# An antibody Fv against a Vibrionaceae ABM domain-containing protein

Target, an ABM domain-containing protein from Vibrionaceae: MLSVVAFITPKSEFYAECKQKAEGILTATRGEAGCLRFELYENKAKDQLILVENWVDQAALDEHYSQPYITPIFEFYKTALTQEPQIHKMINVEG

Starting antibody Fv: VH: QVQLQESGPGLVKPSETLSLTCTVSGSSLSKYLFHWVRQPPGKGLEGLGVIGILGSTAYNSALMSRVTISKDNSKSQVSLKMSSLTAADTAVYYCARLDTKTLKEVWGQGTTVTVSS VL: DIQMTQSPSSLSASLGDRVTISCSASQGIHGFVNWYQQKPDGTVKLLIYYATKLQSGVPSRFSGSGSGTDYTLTISSLQPEDIATYYCQQFLIAPYTFGGGTKLEIK

Backbone model:
């Protein structure tokens, strides 16, 4: 299982549109066979979007990035974010 | 110059299985999504299903029990199989390649399949 | 599967007319819609992708618009070579589904 958290920091004038574009892919992404979790959050200040994701493996995540619906979102984000998305692959720290 | 060419039997009997091949020239298969589309005489385009870059498939729900899409990277071929044919499956069958990074598509010229006894 | 309802099913217009074709999705598709032209010889070409973006080599008289469930293809000034059948298609959720088509004829 591959666990991922992604931080998306829009420019303030593009926050609503960045959020709307991420919302637009939630159902399609959750329908992918290799998607175990795909949840969109925003922080309380409403200046950062956060995706929490679980994928069966790296191939499943690669398949997700190959979807045609991803391309227009990433094109928009190239100009709409203050920095590139911060993507972290994570390992569970068991108690 | 990428070209897609559909091939298969022109005439098939009811209850048999249709096998079509889409041969891709001028490109590998490995970075592209492929889909099959058909068009019955005098009717519109109907998507049959897709095969993703890594081989995952999704099929038209009305047809999914009868349709299988596969690919063979070594032969540069994408295949469609459809079982339990009826006259309603008479159509022109197209294959299409989608570049998911540019959203550019290339379509084949189609192959006519007639289902008749 | 997402259903795409296209109207009208056929249309007759004069050269130079502005033509509009509508497409409605059974759920919000967030602009993930393409428009295709099928010439009488059966050749299928992509005209508009992602609701509004013009494919290279497509004349600027073609345009797309819409949001949510409702999308429109417009030909600003009809030309003789535009005799064709036009289809919308959603590409948000596989399998990608088409509208029923609009057959365009010149008076």

The target site is mostly helical. The heavy chain meets target Ala59, Asp62, Glu63 and Ser66, the light chain covers Gly24, Ala28 and Tyr69, and both reach Pro68 and Pro72. Numbering runs sequentially along each chain, not by an antibody convention.

All structures here are modeled, so every effect on binding is a prediction, not a measurement. Each candidate is compared with the reference, the best design up to that point, beginning with the starting Fv.

## The heavy-chain loops around target Ser66

The first candidate changes heavy-chain isoleucine 53 to methionine and light-chain isoleucine 93 to valine, and comes out level in the prediction. The new side chains keep the old contacts, with target Ser66 and Ala28 respectively, suggesting that neither spot demands an exact hydrophobic shape. The starting Fv remains the reference.

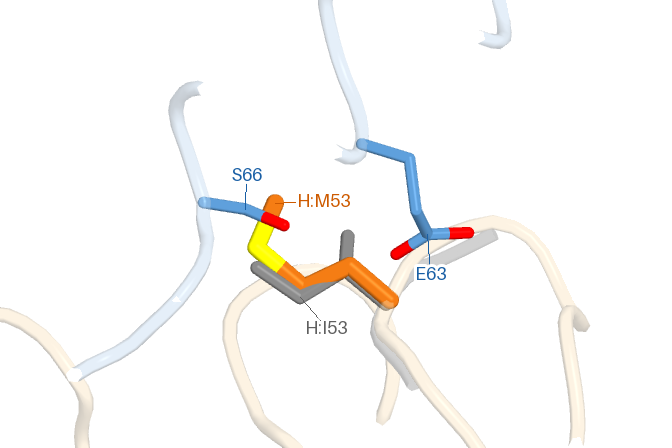
Heavy-chain isoleucine 53 to methionine near target Glu63 and Ser66, with the old side chain gray, the new one orange and target residues blue. In every panel, a dashed line is a polar contact in that particular model; the text counts only contacts that most of the models share.

Changing heavy-chain isoleucine 53 to glycine and threonine 100 to tyrosine is predicted to diminish binding. In the reference, heavy-chain Thr100 lies against target Ser66 and Pro68 and hydrogen-bonds to the Ser66 backbone and to Thr71. A tyrosine ring may be too bulky there, but the candidate has no reliable pose to confirm this.

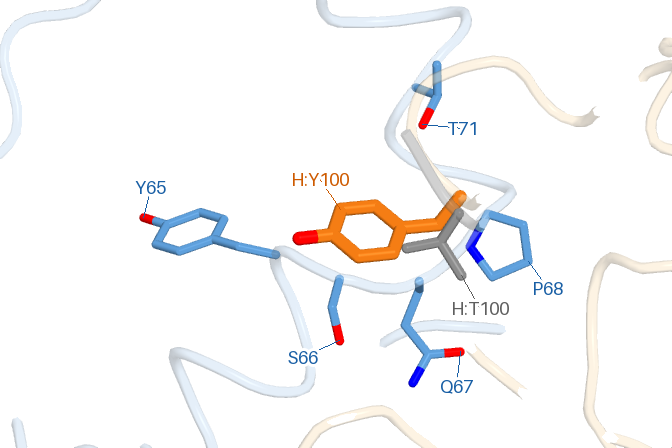
Heavy-chain threonine 100 to tyrosine, with target Tyr65, Ser66, Gln67, Pro68 and Thr71.

Three heavy-chain substitutions, leucine 33 to valine, isoleucine 53 to serine and lysine 101 to arginine, leave the score about the same. Heavy-chain Ser53 gains a hydrogen bond to target Ser66, while the shorter Val33 only grazes Pro68. Heavy-chain Arg101 lacks the lysine's bond to the target Tyr65 backbone. Gains and losses may cancel, and the reference stays.

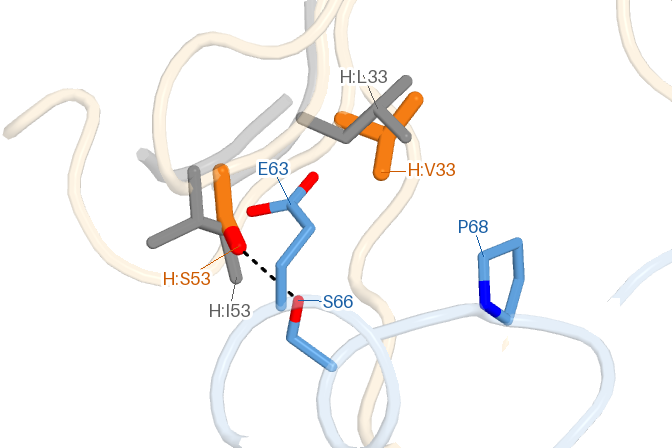
Heavy-chain isoleucine 53 to serine and leucine 33 to valine, with target Glu63, Ser66 and Pro68.

Predicted binding is also little changed by heavy-chain leucine 54 to glycine with light-chain histidine 30 to asparagine. The glycine gives up the leucine's packing against target Ala59, Asp62 and Glu63 but keeps the backbone hydrogen bond to Glu63, which may be the more useful contact. Light-chain Asn30 still rests on target Gly24. Neither substitution is kept.

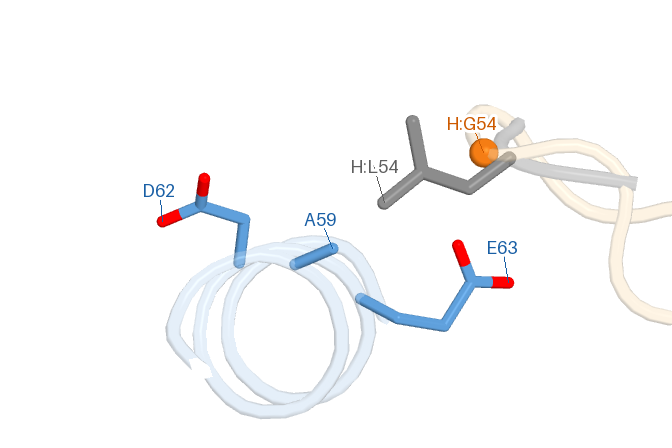
Heavy-chain leucine 54 to glycine, with target Ala59, Asp62 and Glu63.

## The surface around target Pro68 and Tyr69

A candidate with heavy-chain isoleucine 53 to valine, light-chain phenylalanine 32 to arginine and light-chain tyrosine 96 to histidine comes out far behind in the prediction. In the reference, light-chain Phe32 covers target Ile25, Tyr69 and Ile73, and light-chain Tyr96 meets Pro68. A charge is plausibly unwelcome on that hydrophobic surface, though with no dependable pose the cause is uncertain.

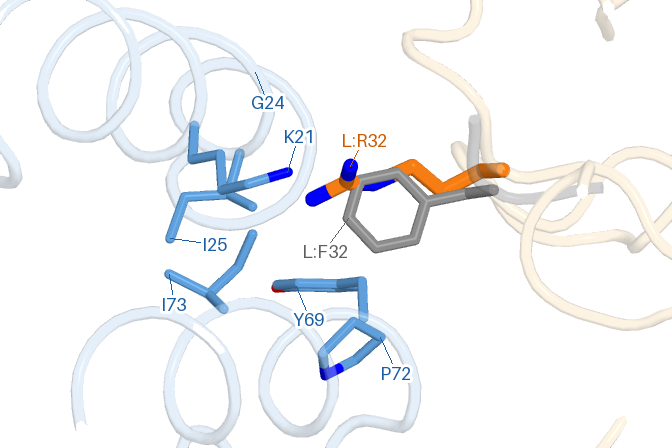
Light-chain phenylalanine 32 to arginine, overlaid on the reference pose with target Lys21, Gly24, Ile25, Tyr69, Pro72 and Ile73.

Heavy-chain isoleucine 53 to alanine, combined with light-chain histidine 30 to serine and leucine 92 to threonine, is greatly inferior by the score. The original residues contact target Ser66, Gly24 and Ala28 respectively. Shrinking all three may remove too much packing, but the model cannot place this candidate with confidence.

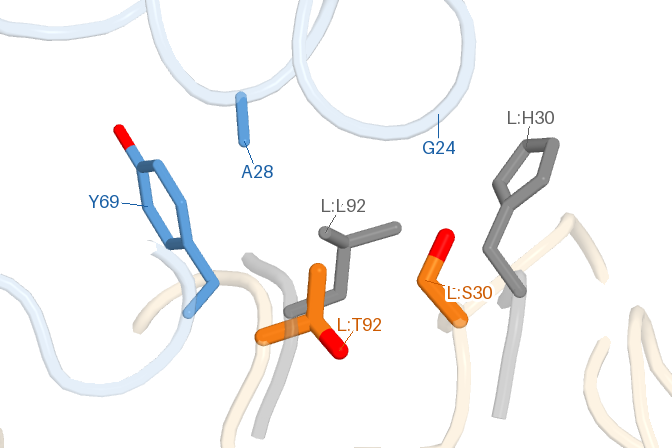
Light-chain leucine 92 to threonine and histidine 30 to serine, overlaid on the reference pose with target Gly24, Ala28 and Tyr69.

Heavy-chain threonine 100 to valine, together with light-chain phenylalanine 91 to threonine and tyrosine 96 to leucine, is predicted to diminish binding sharply. All three original residues touch target Pro68, and light-chain Phe91 also touches Tyr69. Aromatic rings pack well against proline, so losing both could be costly. Again, no trustworthy pose emerges.

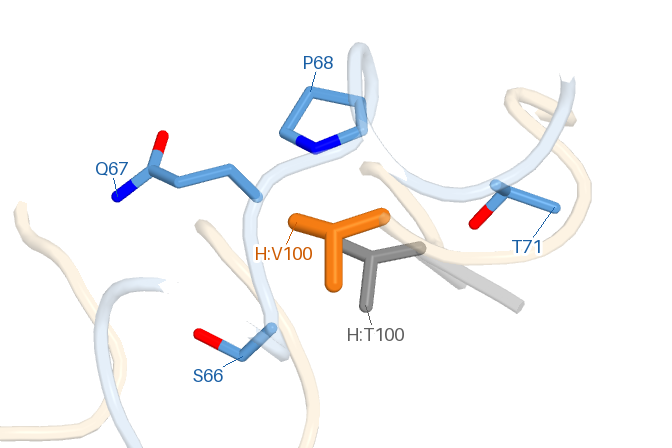
Heavy-chain threonine 100 to valine, overlaid on the reference pose with target Ser66, Gln67, Pro68 and Thr71.

Pairing heavy-chain isoleucine 53 to glycine with threonine 100 to valine gives a predicted tie, and the reference stands. Heavy-chain Gly53 loses contact with the target, and Val100 keeps only its backbone bond to target Thr71. This candidate differs from the second only at position 100, so the threonine-sized valine suits that spot better than tyrosine does. Its tolerance also points to the light-chain substitutions as the likelier cause of the preceding loss.

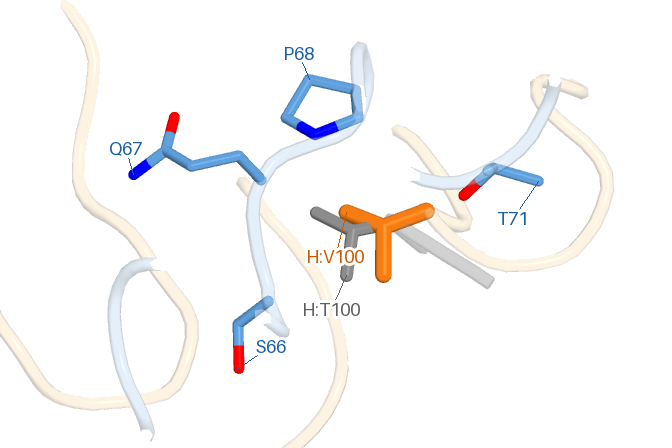
Heavy-chain threonine 100 to valine, with target Ser66, Gln67, Pro68 and Thr71.

## The edges at target Gly31 and Gly24

With heavy-chain leucine 54 to valine and alanine 58 to lysine, the next candidate comes out ahead in the prediction and becomes the reference. Heavy-chain Ala58 has no stable contact, whereas the long lysine reaches the backbone of target Gly31 and forms a hydrogen bond. Heavy-chain Val54 retains target Ala59 and Glu63 but releases Asp62. Nearby, heavy-chain Ile53 gains a backbone bond to Glu63, while Ser56 trades its bond for packing. Either substitution could account for the gain.

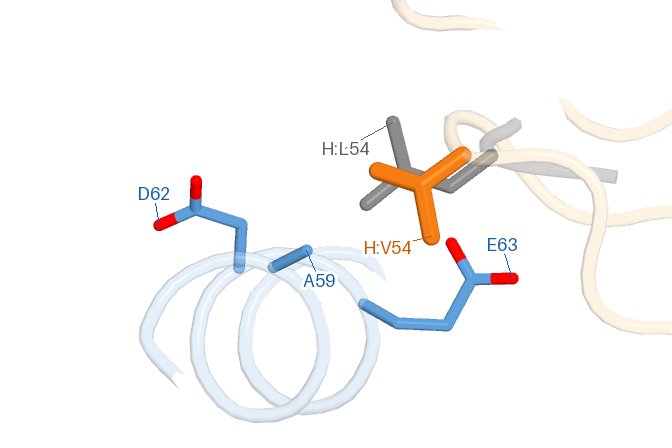
Heavy-chain leucine 54 to valine, with target Ala59, Asp62 and Glu63.

On its own, light-chain histidine 30 to glutamate is predicted to boost binding, and it is carried forward. Both side chains lie against target Gly24. Light-chain Phe32 moves from target Ile25 and Ile73 to Pro72, and light-chain Tyr50 loses its hydrogen bond to Lys21. These contacts do not readily explain the improvement.

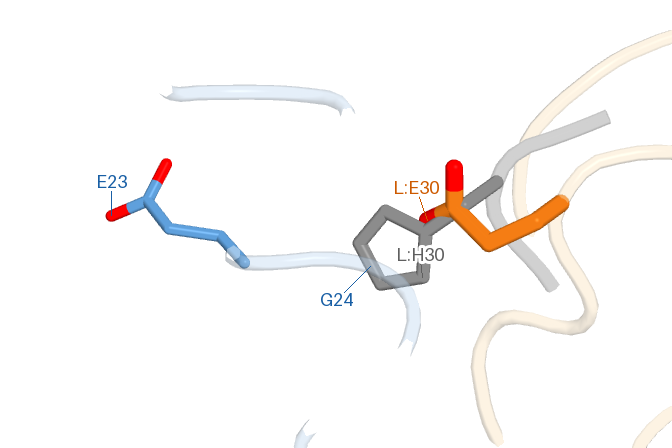
Light-chain histidine 30 to glutamate, with target Glu23 and Gly24.

Heavy-chain phenylalanine 34 to methionine and lysine 58 to alanine, plus light-chain glutamate 30 to histidine, put the candidate far behind in the prediction. The bond to target Gly31 disappears, while light-chain His30 still meets Gly24. Undoing two recently adopted substitutions probably contributes. Heavy-chain position 34 has no lasting target contact in either form, but an indirect effect cannot be excluded.

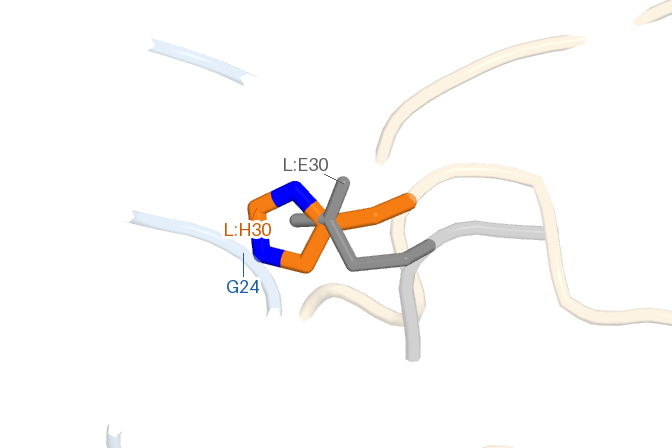
Light-chain glutamate 30 to histidine, beside target Gly24.

## Contacts from target Glu63 to Pro72

Heavy-chain leucine 33 to valine, this time alone, is inferior by the score. The leucine reaches target Pro68 and the valine does not, so side-chain length seems to matter. In the earlier candidate containing this valine, the accompanying substitutions or the different reference may have masked the cost.

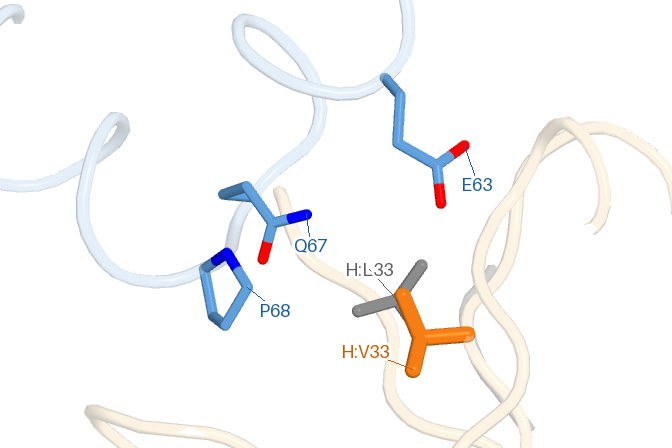
Heavy-chain leucine 33 to valine, with target Glu63, Gln67 and Pro68.

Combining heavy-chain serine 56 to aspartate with light-chain glutamine 27 to alanine and phenylalanine 32 to leucine is predicted to diminish binding greatly. The pose shifts. Heavy-chain Asp56 leaves target Glu63, perhaps through repulsion between carboxylates, and only skims Thr27 and Arg30. Light-chain Leu32 keeps target Pro68 and Tyr69 but loses Pro72, and light-chain position 27 remains peripheral. Heavy-chain Leu98 also loses target Pro68, so the disruption extends beyond the substituted sites.

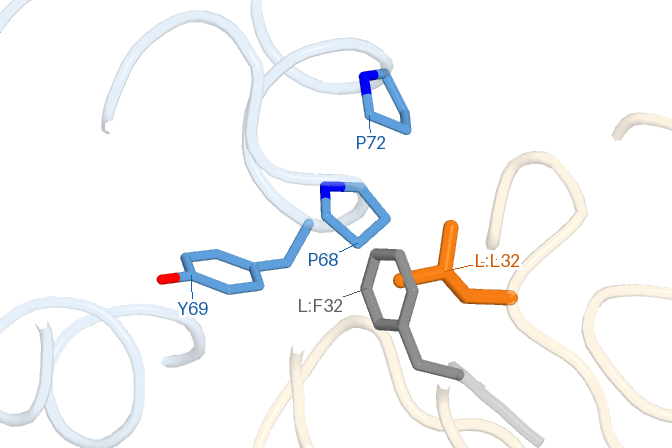
Light-chain phenylalanine 32 to leucine, with target Pro68, Tyr69 and Pro72.

The candidate carrying heavy-chain isoleucine 53 to phenylalanine and light-chain phenylalanine 32 to tyrosine comes out behind in the prediction. Heavy-chain Phe53 keeps the isoleucine's contacts. Light-chain Tyr32 adds a hydrogen bond to the target Tyr69 backbone and exchanges Pro68 for Ile25, while light-chain Ile93 loses target Thr27. The extra bond may not repay the cost of fitting larger side chains.

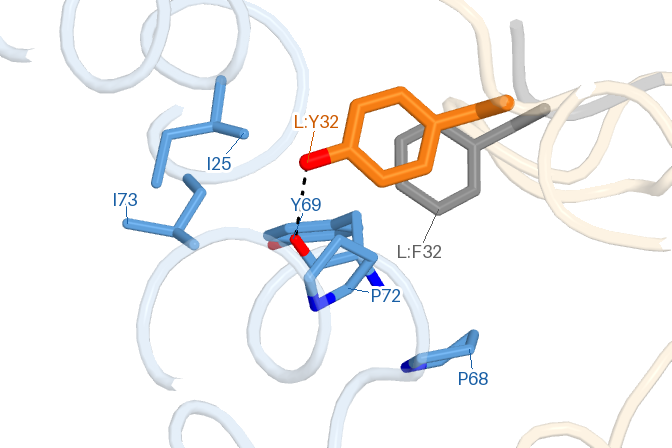
Light-chain phenylalanine 32 to tyrosine, with target Ile25, Pro68, Tyr69, Pro72 and Ile73.

Heavy-chain isoleucine 53 to valine and serine 56 to alanine, with light-chain glutamine 27 to asparagine, make a candidate that is superior by the score and becomes the reference. Heavy-chain Val53 preserves the contacts with target Glu63 and Ser66, and Gly55 and Ala56 gain backbone hydrogen bonds to Glu63. Light-chain Asn27 drops the glutamine's faint contact with target Thr27. Smaller side chains may let the heavy-chain loop settle around the carboxylate, although no substitution is isolated.

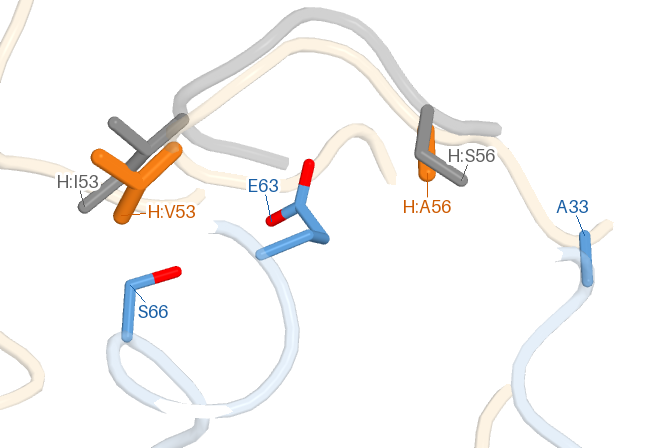
Heavy-chain isoleucine 53 to valine and serine 56 to alanine, with target Ala33, Glu63 and Ser66.

The single substitution of light-chain tyrosine 96 to leucine is predicted to diminish binding by a large margin. The tyrosine only brushes target Pro68, and the leucine has no consistent contact. So small a change hardly explains the loss. The tyrosine may instead support neighboring loops where the two antibody chains meet.

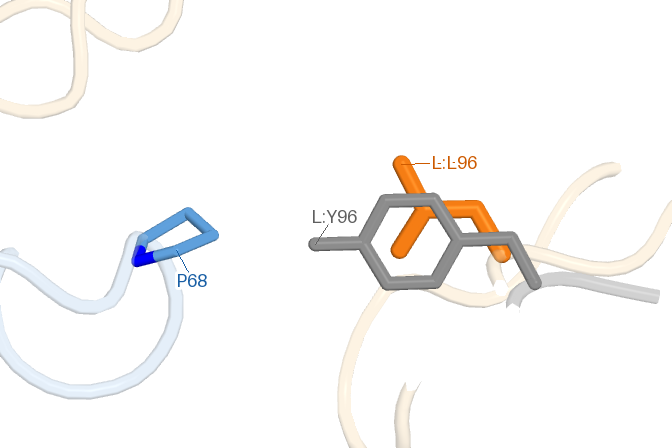
Light-chain tyrosine 96 to leucine, beside target Pro68.

Heavy-chain glycine 52 to serine, with light-chain phenylalanine 32 to tyrosine and tyrosine 96 to lysine, comes out far behind in the prediction. Heavy-chain Ser52 gains a hydrogen bond to target Glu63, but Val53, Val54 and Gly55 lose their backbone bonds to it. Light-chain Tyr32 again bonds to the target Tyr69 backbone, and light-chain Lys96 does not hold Pro68. Both the disturbed loop and the missing ring are plausible causes.

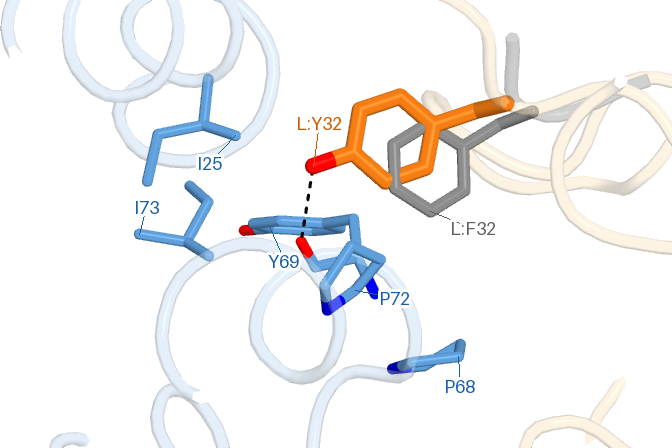
Light-chain phenylalanine 32 to tyrosine, with target Ile25, Pro68, Tyr69, Pro72 and Ile73.

## The whole interface

The best design carries heavy-chain Val53, Val54, Ala56 and Lys58 with light-chain Asn27 and Glu30. It is far superior to the starting Fv by the score, and its interface is modeled with confidence.

Final sequence: VH: QVQLQESGPGLVKPSETLSLTCTVSGSSLSKYLFHWVRQPPGKGLEGLGVIGVVGATKYNSALMSRVTISKDNSKSQVSLKMSSLTAADTAVYYCARLDTKTLKEVWGQGTTVTVSS VL: DIQMTQSPSSLSASLGDRVTISCSASNGIEGFVNWYQQKPDGTVKLLIYYATKLQSGVPSRFSGSGSGTDYTLTISSLQPEDIATYYCQQFLIAPYTFGGGTKLEIK

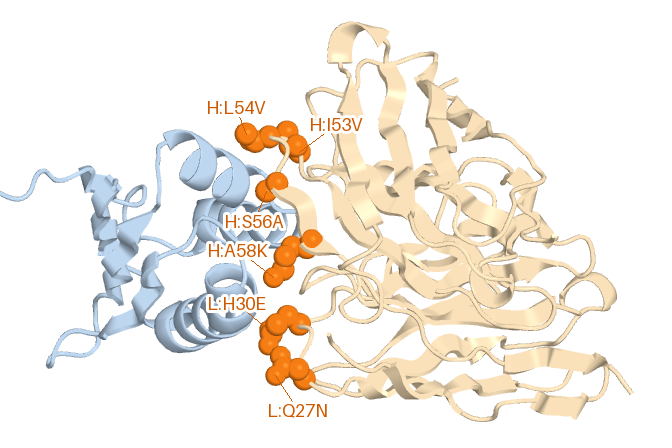
The final complex, with the target pale blue, the binder pale orange and side chains that differ from the start as orange spheres.

The predictions favor a heavy-chain loop that offers backbone hydrogen bonds to target Glu63, using small residues at positions 53 to 56 and glycine at 52. At the edges, they favor heavy-chain Lys58, which reaches target Gly31, and light-chain Glu30, which lies on Gly24 and bonds to Gln20 in the final model.

Around target Pro68, Tyr69 and Pro72, the preference is for hydrophobic and aromatic cover from heavy-chain Leu33, Leu98 and Leu103 and light-chain Phe32, Tyr50 and Phe91. Heavy-chain position 100 suits a compact residue such as threonine, and light-chain Leu92 and Ile93 cover target Ala28.

The clearest substitutions to avoid are shortening heavy-chain Leu33 and replacing light-chain Tyr96, despite its slight contact. Evidence from combined substitutions also weighs against an acid at heavy-chain 56, a bulky ring at heavy-chain 100, and arginine, leucine or tyrosine at light-chain 32.